# Minibinder variants against a uracil-DNA glycosylase-like protein

The binder covered a surface made mostly of loops on a uracil-DNA glycosylase-like domain-containing protein from Erysipelotrichaceae. Serines and asparagines offered hydrogen bonds there, alongside an alanine-rich patch and a helix presenting valine and isoleucine. All structures and binding effects described here were computed, and only experiments could confirm them.

Target sequence: MKATVKKVIHPLEAIYDEQSKVLILGSFPSVISRQDKMYYANKTNRFWSVMEALFNEEITDHALFCHKYHIAIWDVIRSCTIAGSSDSSIKNVKTNDIAGLVQKTNIKLIVTTGKKAATLYEQYIHLDIPHISLPSTSAANAKMKLEKLVNEYQKIKEVL

Starting 71-residue minibinder: SLDDLVAAQVLFFEALAEQFPDDEDLFFDFYEYMEEQMIDQGNDSPPIYVWEFDGLTFTFDADRKRVRITQ

Predicted structure:
Amino acid sequence: MKATVKKVIHPLEAIYDEQSKVLILGSFPSVISRQDKMYYANKTNRFWSVMEALFNEEITDHALFCHKYHIAIWDVIRSCTIAGSSDSSIKNVKTNDIAGLVQKTNIKLIVTTGKKAATLYEQYIHLDIPHISLPSTSAANAKMKLEKLVNEYQKIKEVL
Amino acid sequence: SLDDLVAAQVLFFEALAEQFPDDEDLFFDFYEYMEEQMIDQGNDSPPIYVWEFDGLTFTFDADRKRVRITQ
Repeated sequence: MKATVKKVIHPLEAIYDEQSKVLILGSFPSVISRQDKMYYANKTNRFWSVMEALFNEEITDHALFCHKYHIAIWDVIRSCTIAGSSDSSIKNVKTNDIAGLVQKTNIKLIVTTGKKAATLYEQYIHLDIPHISLPSTSAANAKMKLEKLVNEYQKIKEVL
Repeated sequence: SLDDLVAAQVLFFEALAEQFPDDEDLFFDFYEYMEEQMIDQGNDSPPIYVWEFDGLTFTFDADRKRVRITQ
């Protein structure tokens, strides 16, 4: 099958404020997240379910939740070139200004979600802030059940 | 329905992880492809779902939670 090669640009604003303490980074927003302009928008993605379980709270407004608990959300990649939608075909990577966001906030911990985000972060971003890699919440990471994801994500609460 | 397709995709990736545990990178790429196909509306006959990706045909039986891969 022939894949269309195209440049993609991160269309979402980061979620953050001056009180943000934990920065959560993916690699680049999914197709549905870009279309809906909402982080982790795919109904199969467990990110928001993990957050609800961590804080024992139903989430109706993602940005308000993030501000309430001092969580910032962004991604490593600002723009890149891809063939179709495959992450393995990413080229010409330009990153978001993570250092600039950190300077505007109180970030104490940077978390990457999934192996791709961790690899990109370590390759392109060099900051003196602790970094941990946590498992992807994507449905594609099916071996990580919700309960296990919640246990892994408990680490973000240590700095909150 | 869209909700049925979403549920089938979750079960599909669970079956893939169980049957083909060494192919995780392919499944992340496939997941992104399926998001595009959901927007284009699937061509399914539940409980049997058929997707094509990377030159392969994936036939998923949702009742049995089994995937068969053919070229």

Each variant was made from, and compared with, the current lead, which was initially the starting design. All mutations were in the binder.

## p.Phe13Gln

In helix 1, p.Phe13Gln was expected to reduce affinity greatly. The phenyl ring had rested on target Ala140, and with glutamine the binder could not be placed reliably. This sequence may have depended on that nonpolar contact.

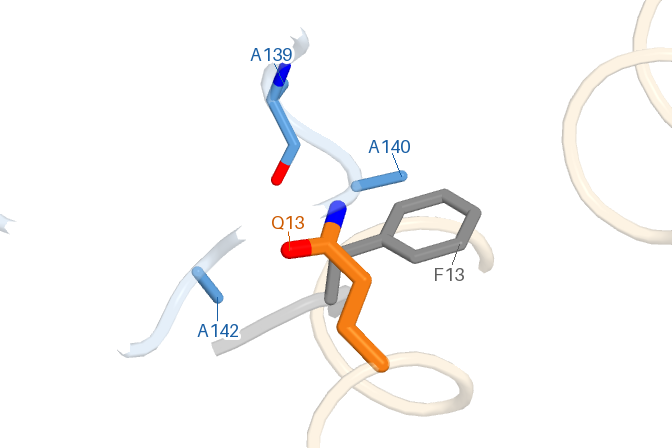
Binder p.Phe13Gln, with the old side chain in gray, the new in orange, and target Ala139, Ala140 and Ala142 in blue. Each close-up shows one of several predicted models, with close polar atoms joined by dashes; a bond that most other predictions lack is treated as absent in the text.

## p.Glu35Gln

A large reduction in affinity was predicted for p.Glu35Gln in helix 2. Glutamate had lain against target Val31 and Ile32, hydrogen bonding to the Val31 backbone and to Asn42. The similarly sized but neutral amide gave no dependable complex, suggesting that the carboxylate mattered.

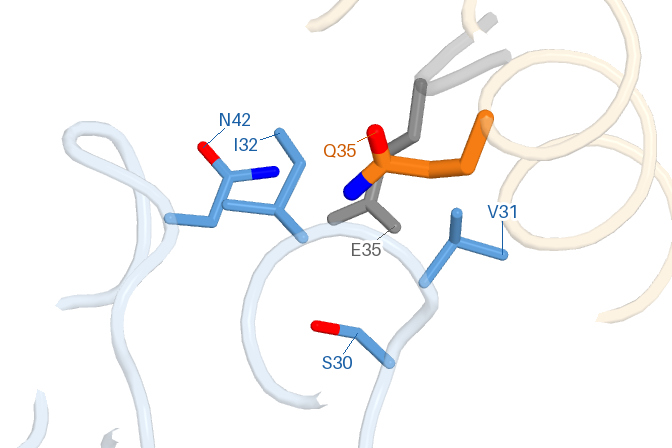
Binder p.Glu35Gln beside target Ser30, Val31, Ile32 and Asn42.

## p.Phe28Ser

The helix 2 mutation p.Phe28Ser was expected to reduce affinity. Phenylalanine had covered target Ser136, Ala140 and Asn141. Serine was probably too small to span that loop, and the binder's position became uncertain.

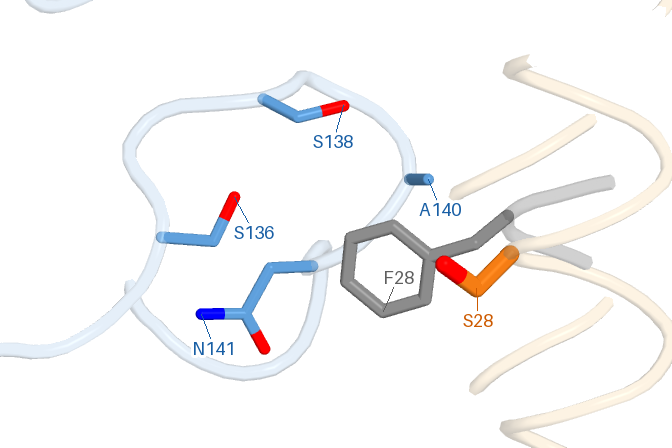
Binder p.Phe28Ser, laid onto the earlier pose, near target Ser136, Ser138, Ala140 and Asn141.

## p.Tyr31Val

Predicted affinity fell with p.Tyr31Val, also in helix 2. Tyrosine had combined packing against target Ala139 and Ala140 with hydrogen bonds to target Asn42 and Thr44. Valine, lacking both the reach and the hydroxyl, yielded no trustworthy binding geometry.

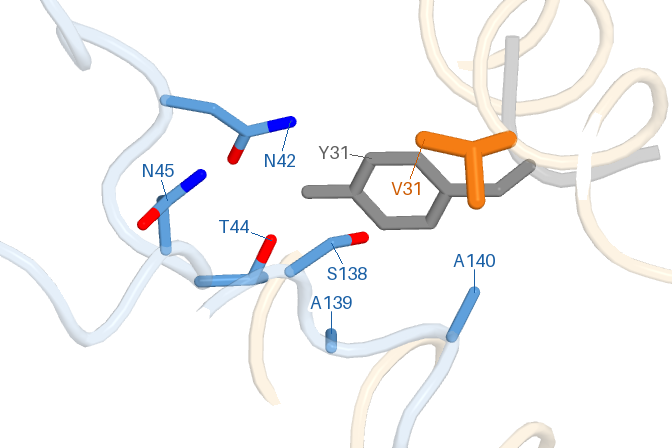
Binder p.Tyr31Val among target Asn42, Thr44, Ala139 and Ala140.

## p.Asp29Glu

With p.Asp29Glu, affinity was expected to stay about the same, and the mutation was not kept. The helix 2 aspartate had hydrogen bonded to target Ser86 and Ser88, whereas glutamate found no lasting partner. Binder Tyr31 also lost its bond to target Thr44. New packing of binder Phe13 and Phe27 against the target's alanine patch may have compensated.

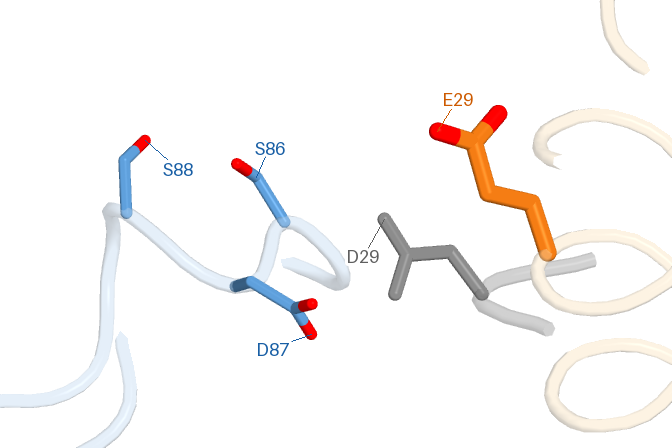
Binder p.Asp29Glu near target Ser86, Asp87 and Ser88.

## p.Glu35Asp

Shortening the side chain through p.Glu35Asp was expected to reduce affinity. The charge remained, but no reliable complex emerged. Glutamate's extra methylene was probably needed to reach the target's Val31 backbone and Asn42.

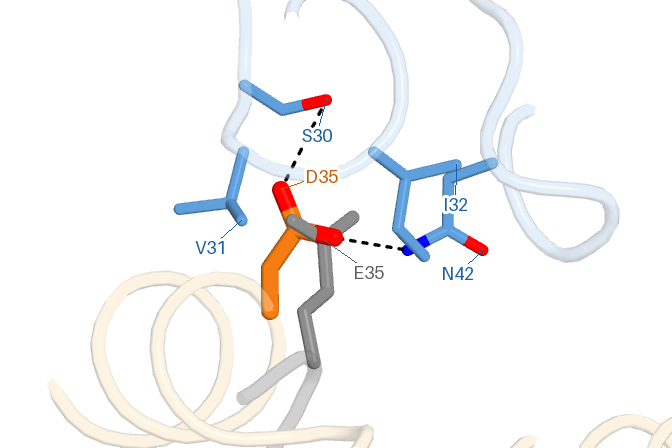
Binder p.Glu35Asp beside target Ser30, Val31, Ile32 and Asn42.

## p.Glu32Leu

Lower affinity was predicted for p.Glu32Leu in helix 2. Glutamate had touched target Ser85 while sitting near the like charge of target Asp87. Leucine removed that charge yet left the binding mode unresolved, perhaps because a hydrocarbon suited this polar loop poorly.

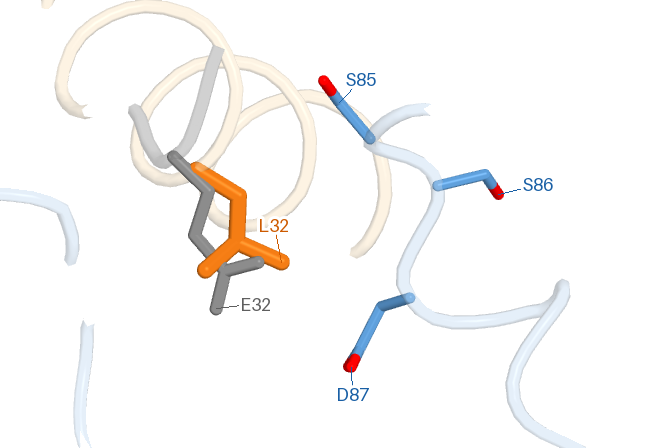
Binder p.Glu32Leu facing target Ser85, Ser86 and Asp87.

## p.Glu32Asn

At the same position, p.Glu32Asn was expected to enhance affinity, and the variant became the current lead. Asparagine stayed against target Ser85 and hydrogen bonded to its backbone and to target Asp87, plausibly turning repulsion into attraction. Elsewhere, binder Val6 met target Lys43, and binder Gln9 bonded to target Asn42 and Thr44. Binder Asp3 lost its salt bridge to target Lys43, and binder Tyr31 its bond to target Thr44.

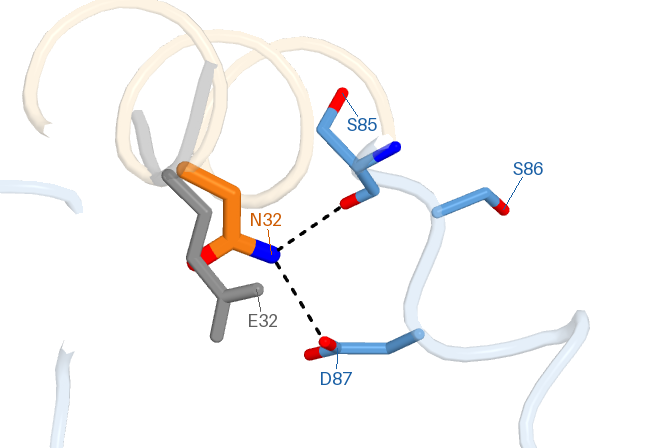
Binder p.Glu32Asn facing target Ser85, Ser86 and Asp87.

## p.Phe27His

Predicted affinity rose with p.Phe27His in helix 2, which joined Asn32 in the current lead. Phenylalanine had leaned on target Ala140 and Ala142, while histidine only grazed Ala140. Binder Asp29 also came near the like-charged target Asp87. These contacts did not explain the gain.

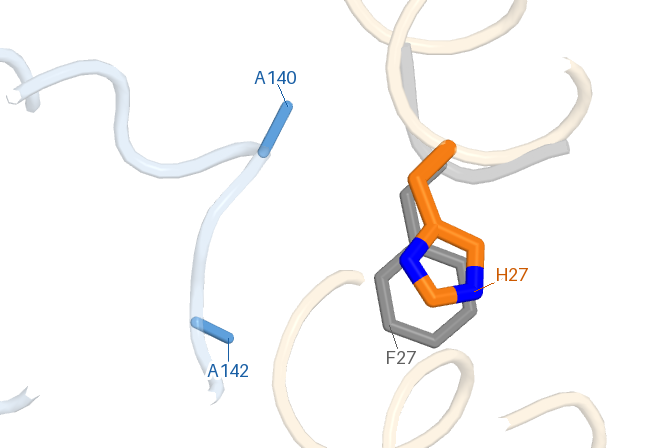
Binder p.Phe27His near target Ala140 and Ala142.

## p.Phe13Gln alongside His27 and Asn32

In this background, p.Phe13Gln was expected to enhance affinity and was carried forward. Glutamine lay against target Ala139 and Ala140, as phenylalanine had. Binder Val10 gained contact with target Thr44, binder Tyr31 shifted its packing from target Asn42 to Ala139, and the close approach of charges at binder Asp29 disappeared. The same mutation had fared very poorly in the starting design, so the intervening changes may have made the ring dispensable.

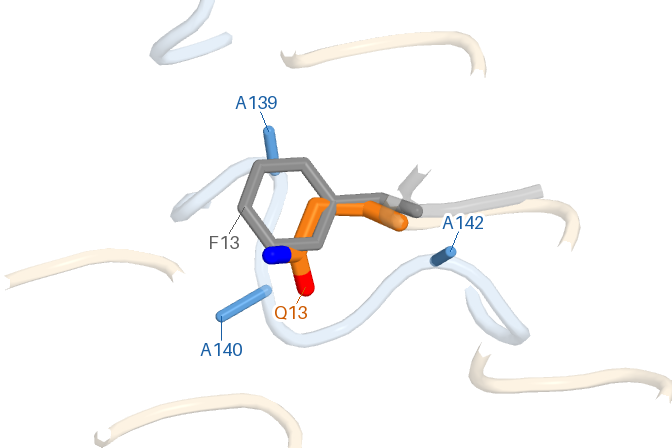
Binder p.Phe13Gln beside target Ala139, Ala140 and Ala142.

## p.Tyr31Trp

Affinity was expected to drop sharply with p.Tyr31Trp. Tryptophan still covered target Ala139 and Ala140 and touched Thr44, but lost tyrosine's hydrogen bond to target Asn42. Binder Gln9 also lost its bonds to target Asn42 and Thr44, and binder Val6 left target Lys43. The bulkier ring may have disturbed this polar network.

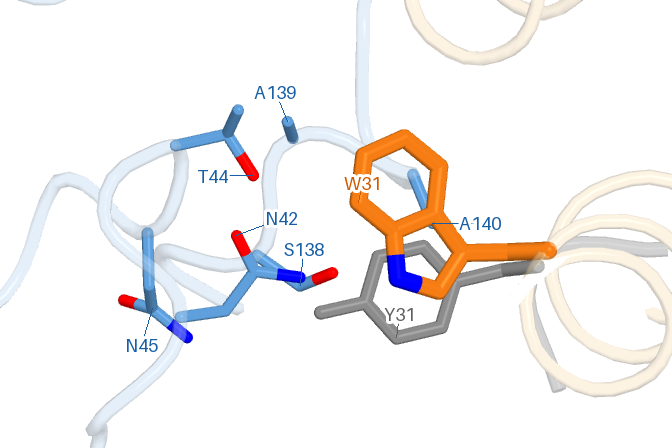
Binder p.Tyr31Trp among target Asn42, Thr44, Ala139 and Ala140.

## p.His27Phe

The reversion p.His27Phe was expected to reduce affinity greatly. Either ring merely brushed target Ala140, so the contacts offered no reason, although both directions of the exchange favored histidine.

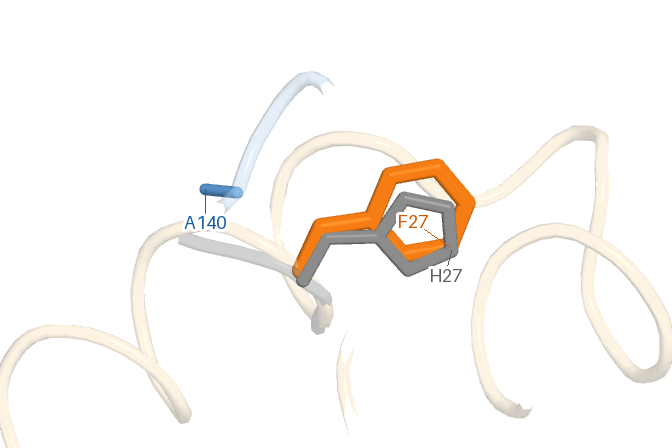
Binder p.His27Phe near target Ala140.

## p.Asn32Tyr

For p.Asn32Tyr, the prediction was reduced affinity. Tyrosine rested on target Ser85 and Asp87 without asparagine's hydrogen bonds, and binder Asp29 lost its bond to the target's Asp87 backbone. As with leucine, bulk seemed a poor substitute for well-placed polar groups.

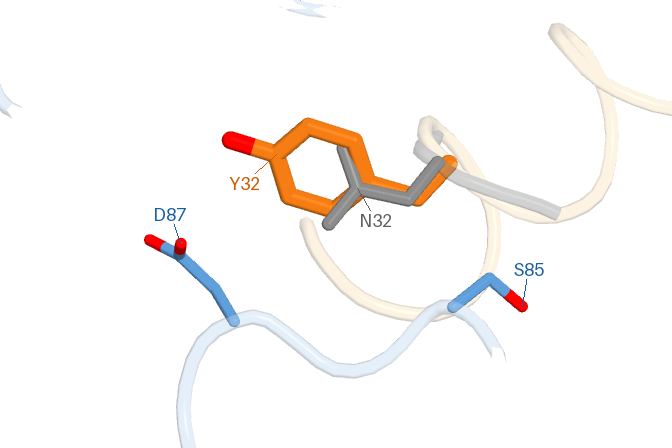
Binder p.Asn32Tyr facing target Ser85 and Asp87.

## p.Gln13Val

A steep loss of affinity was expected from p.Gln13Val. Valine kept contact with target Ala140 but not Ala139. Binder Gln9 lost its bond to target Asn42, and binder Glu35 its bond to the target's Ile32 backbone. New contacts from binder Phe28, Asp29 and Tyr31 apparently did not compensate. The short, branched side chain may have altered how helix 1 sat.

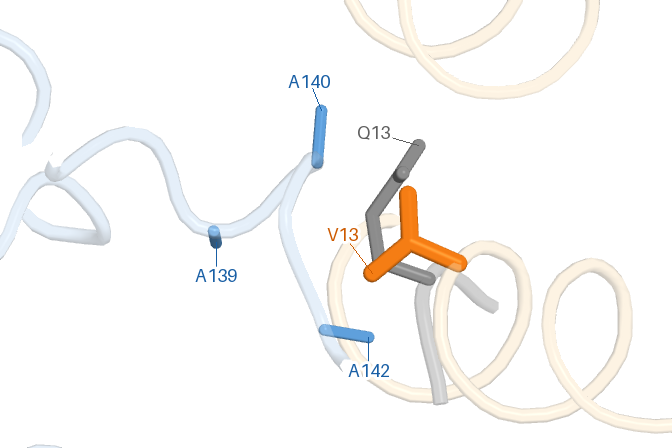
Binder p.Gln13Val beside target Ala139, Ala140 and Ala142.

## p.Glu35Gln alongside Gln13, His27 and Asn32

On the current lead, p.Glu35Gln was expected to reduce affinity severely. Glutamate had hydrogen bonded to target Ser30 and Asn42 and to the backbone of target Val31 and Ile32. Glutamine retained the Ser30 and Ile32 bonds but lost the others, while binder Glu36 gained a salt bridge to target Lys6. The site probably favored a carboxylate, which accepts hydrogen bonds through both oxygens.

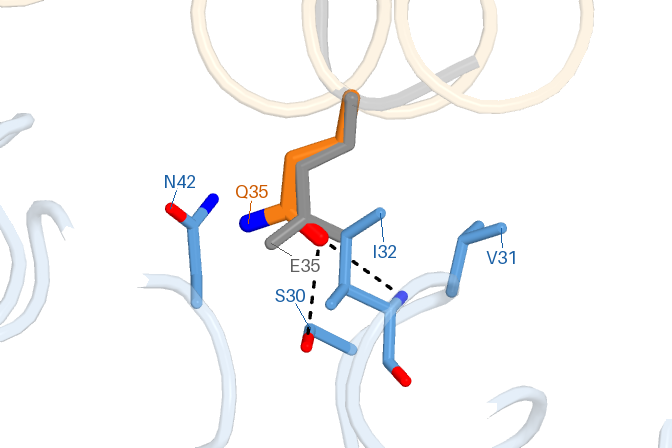
Binder p.Glu35Gln beside target Ser30, Val31, Ile32 and Asn42.

## p.Val10His

The helix 1 mutation p.Val10His lowered predicted affinity. Both side chains sat against target Thr44, leaving the difference unexplained by contacts.

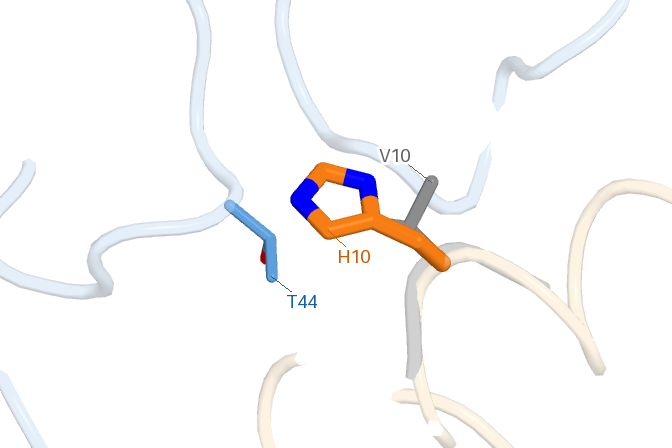
Binder p.Val10His next to target Thr44.

## p.Glu14Leu

Much weaker binding was predicted for p.Glu14Leu in helix 1. Glutamate had only skimmed target Ala142 in the current lead, yet the leucine variant had no convincing placement. Its salt bridge to target Lys145 in the starting design hinted that glutamate's charge mattered.

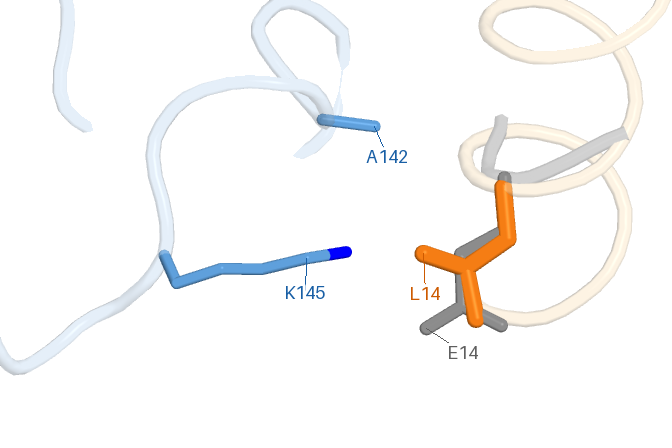
Binder p.Glu14Leu, laid onto the earlier pose, near target Ala142 and Lys145.

## Final design: p.Phe13Gln, p.Phe27His and p.Glu32Asn

The best design in the series combined these mutations. Its interface was modelled with confidence, and its expected affinity was far above that of the start.

Final sequence: SLDDLVAAQVLFQEALAEQFPDDEDLHFDFYNYMEEQMIDQGNDSPPIYVWEFDGLTFTFDADRKRVRITQ

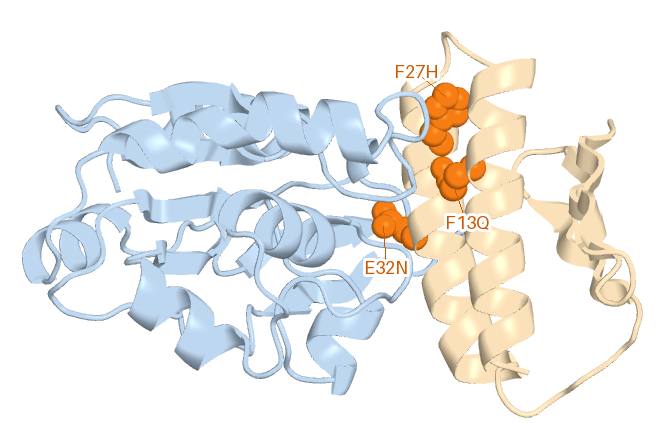
The final complex, with the target pale blue, the binder pale orange and side chains differing from the start as orange spheres.

## What the predictions favored

Helix 2 of the binder carried most of the interface. The predictions favored a full-length carboxylate, Glu35, against target Ser30 to Ile32 and Asn42, and a small neutral amide, Asn32, against target Ser85 and Asp87. Binder Phe28 and Tyr31 supplied aromatic cover for the alanine-rich loop, with tyrosine also bonding to target Asn42. Histidine was preferred at binder position 27 despite little contact.

On helix 1, the favored residues were a compact Val10 against target Thr44, an acidic Glu14, and Gln13 across target Ala139 and Ala140. Gln13 helped only in the background containing His27 and Asn32.

The predictions argued against shortening or neutralizing binder Glu35, shrinking Phe28, or exchanging Tyr31 for valine or tryptophan. They also disfavored leucine or tyrosine at binder position 32, histidine at 10, valine at 13 and leucine at 14.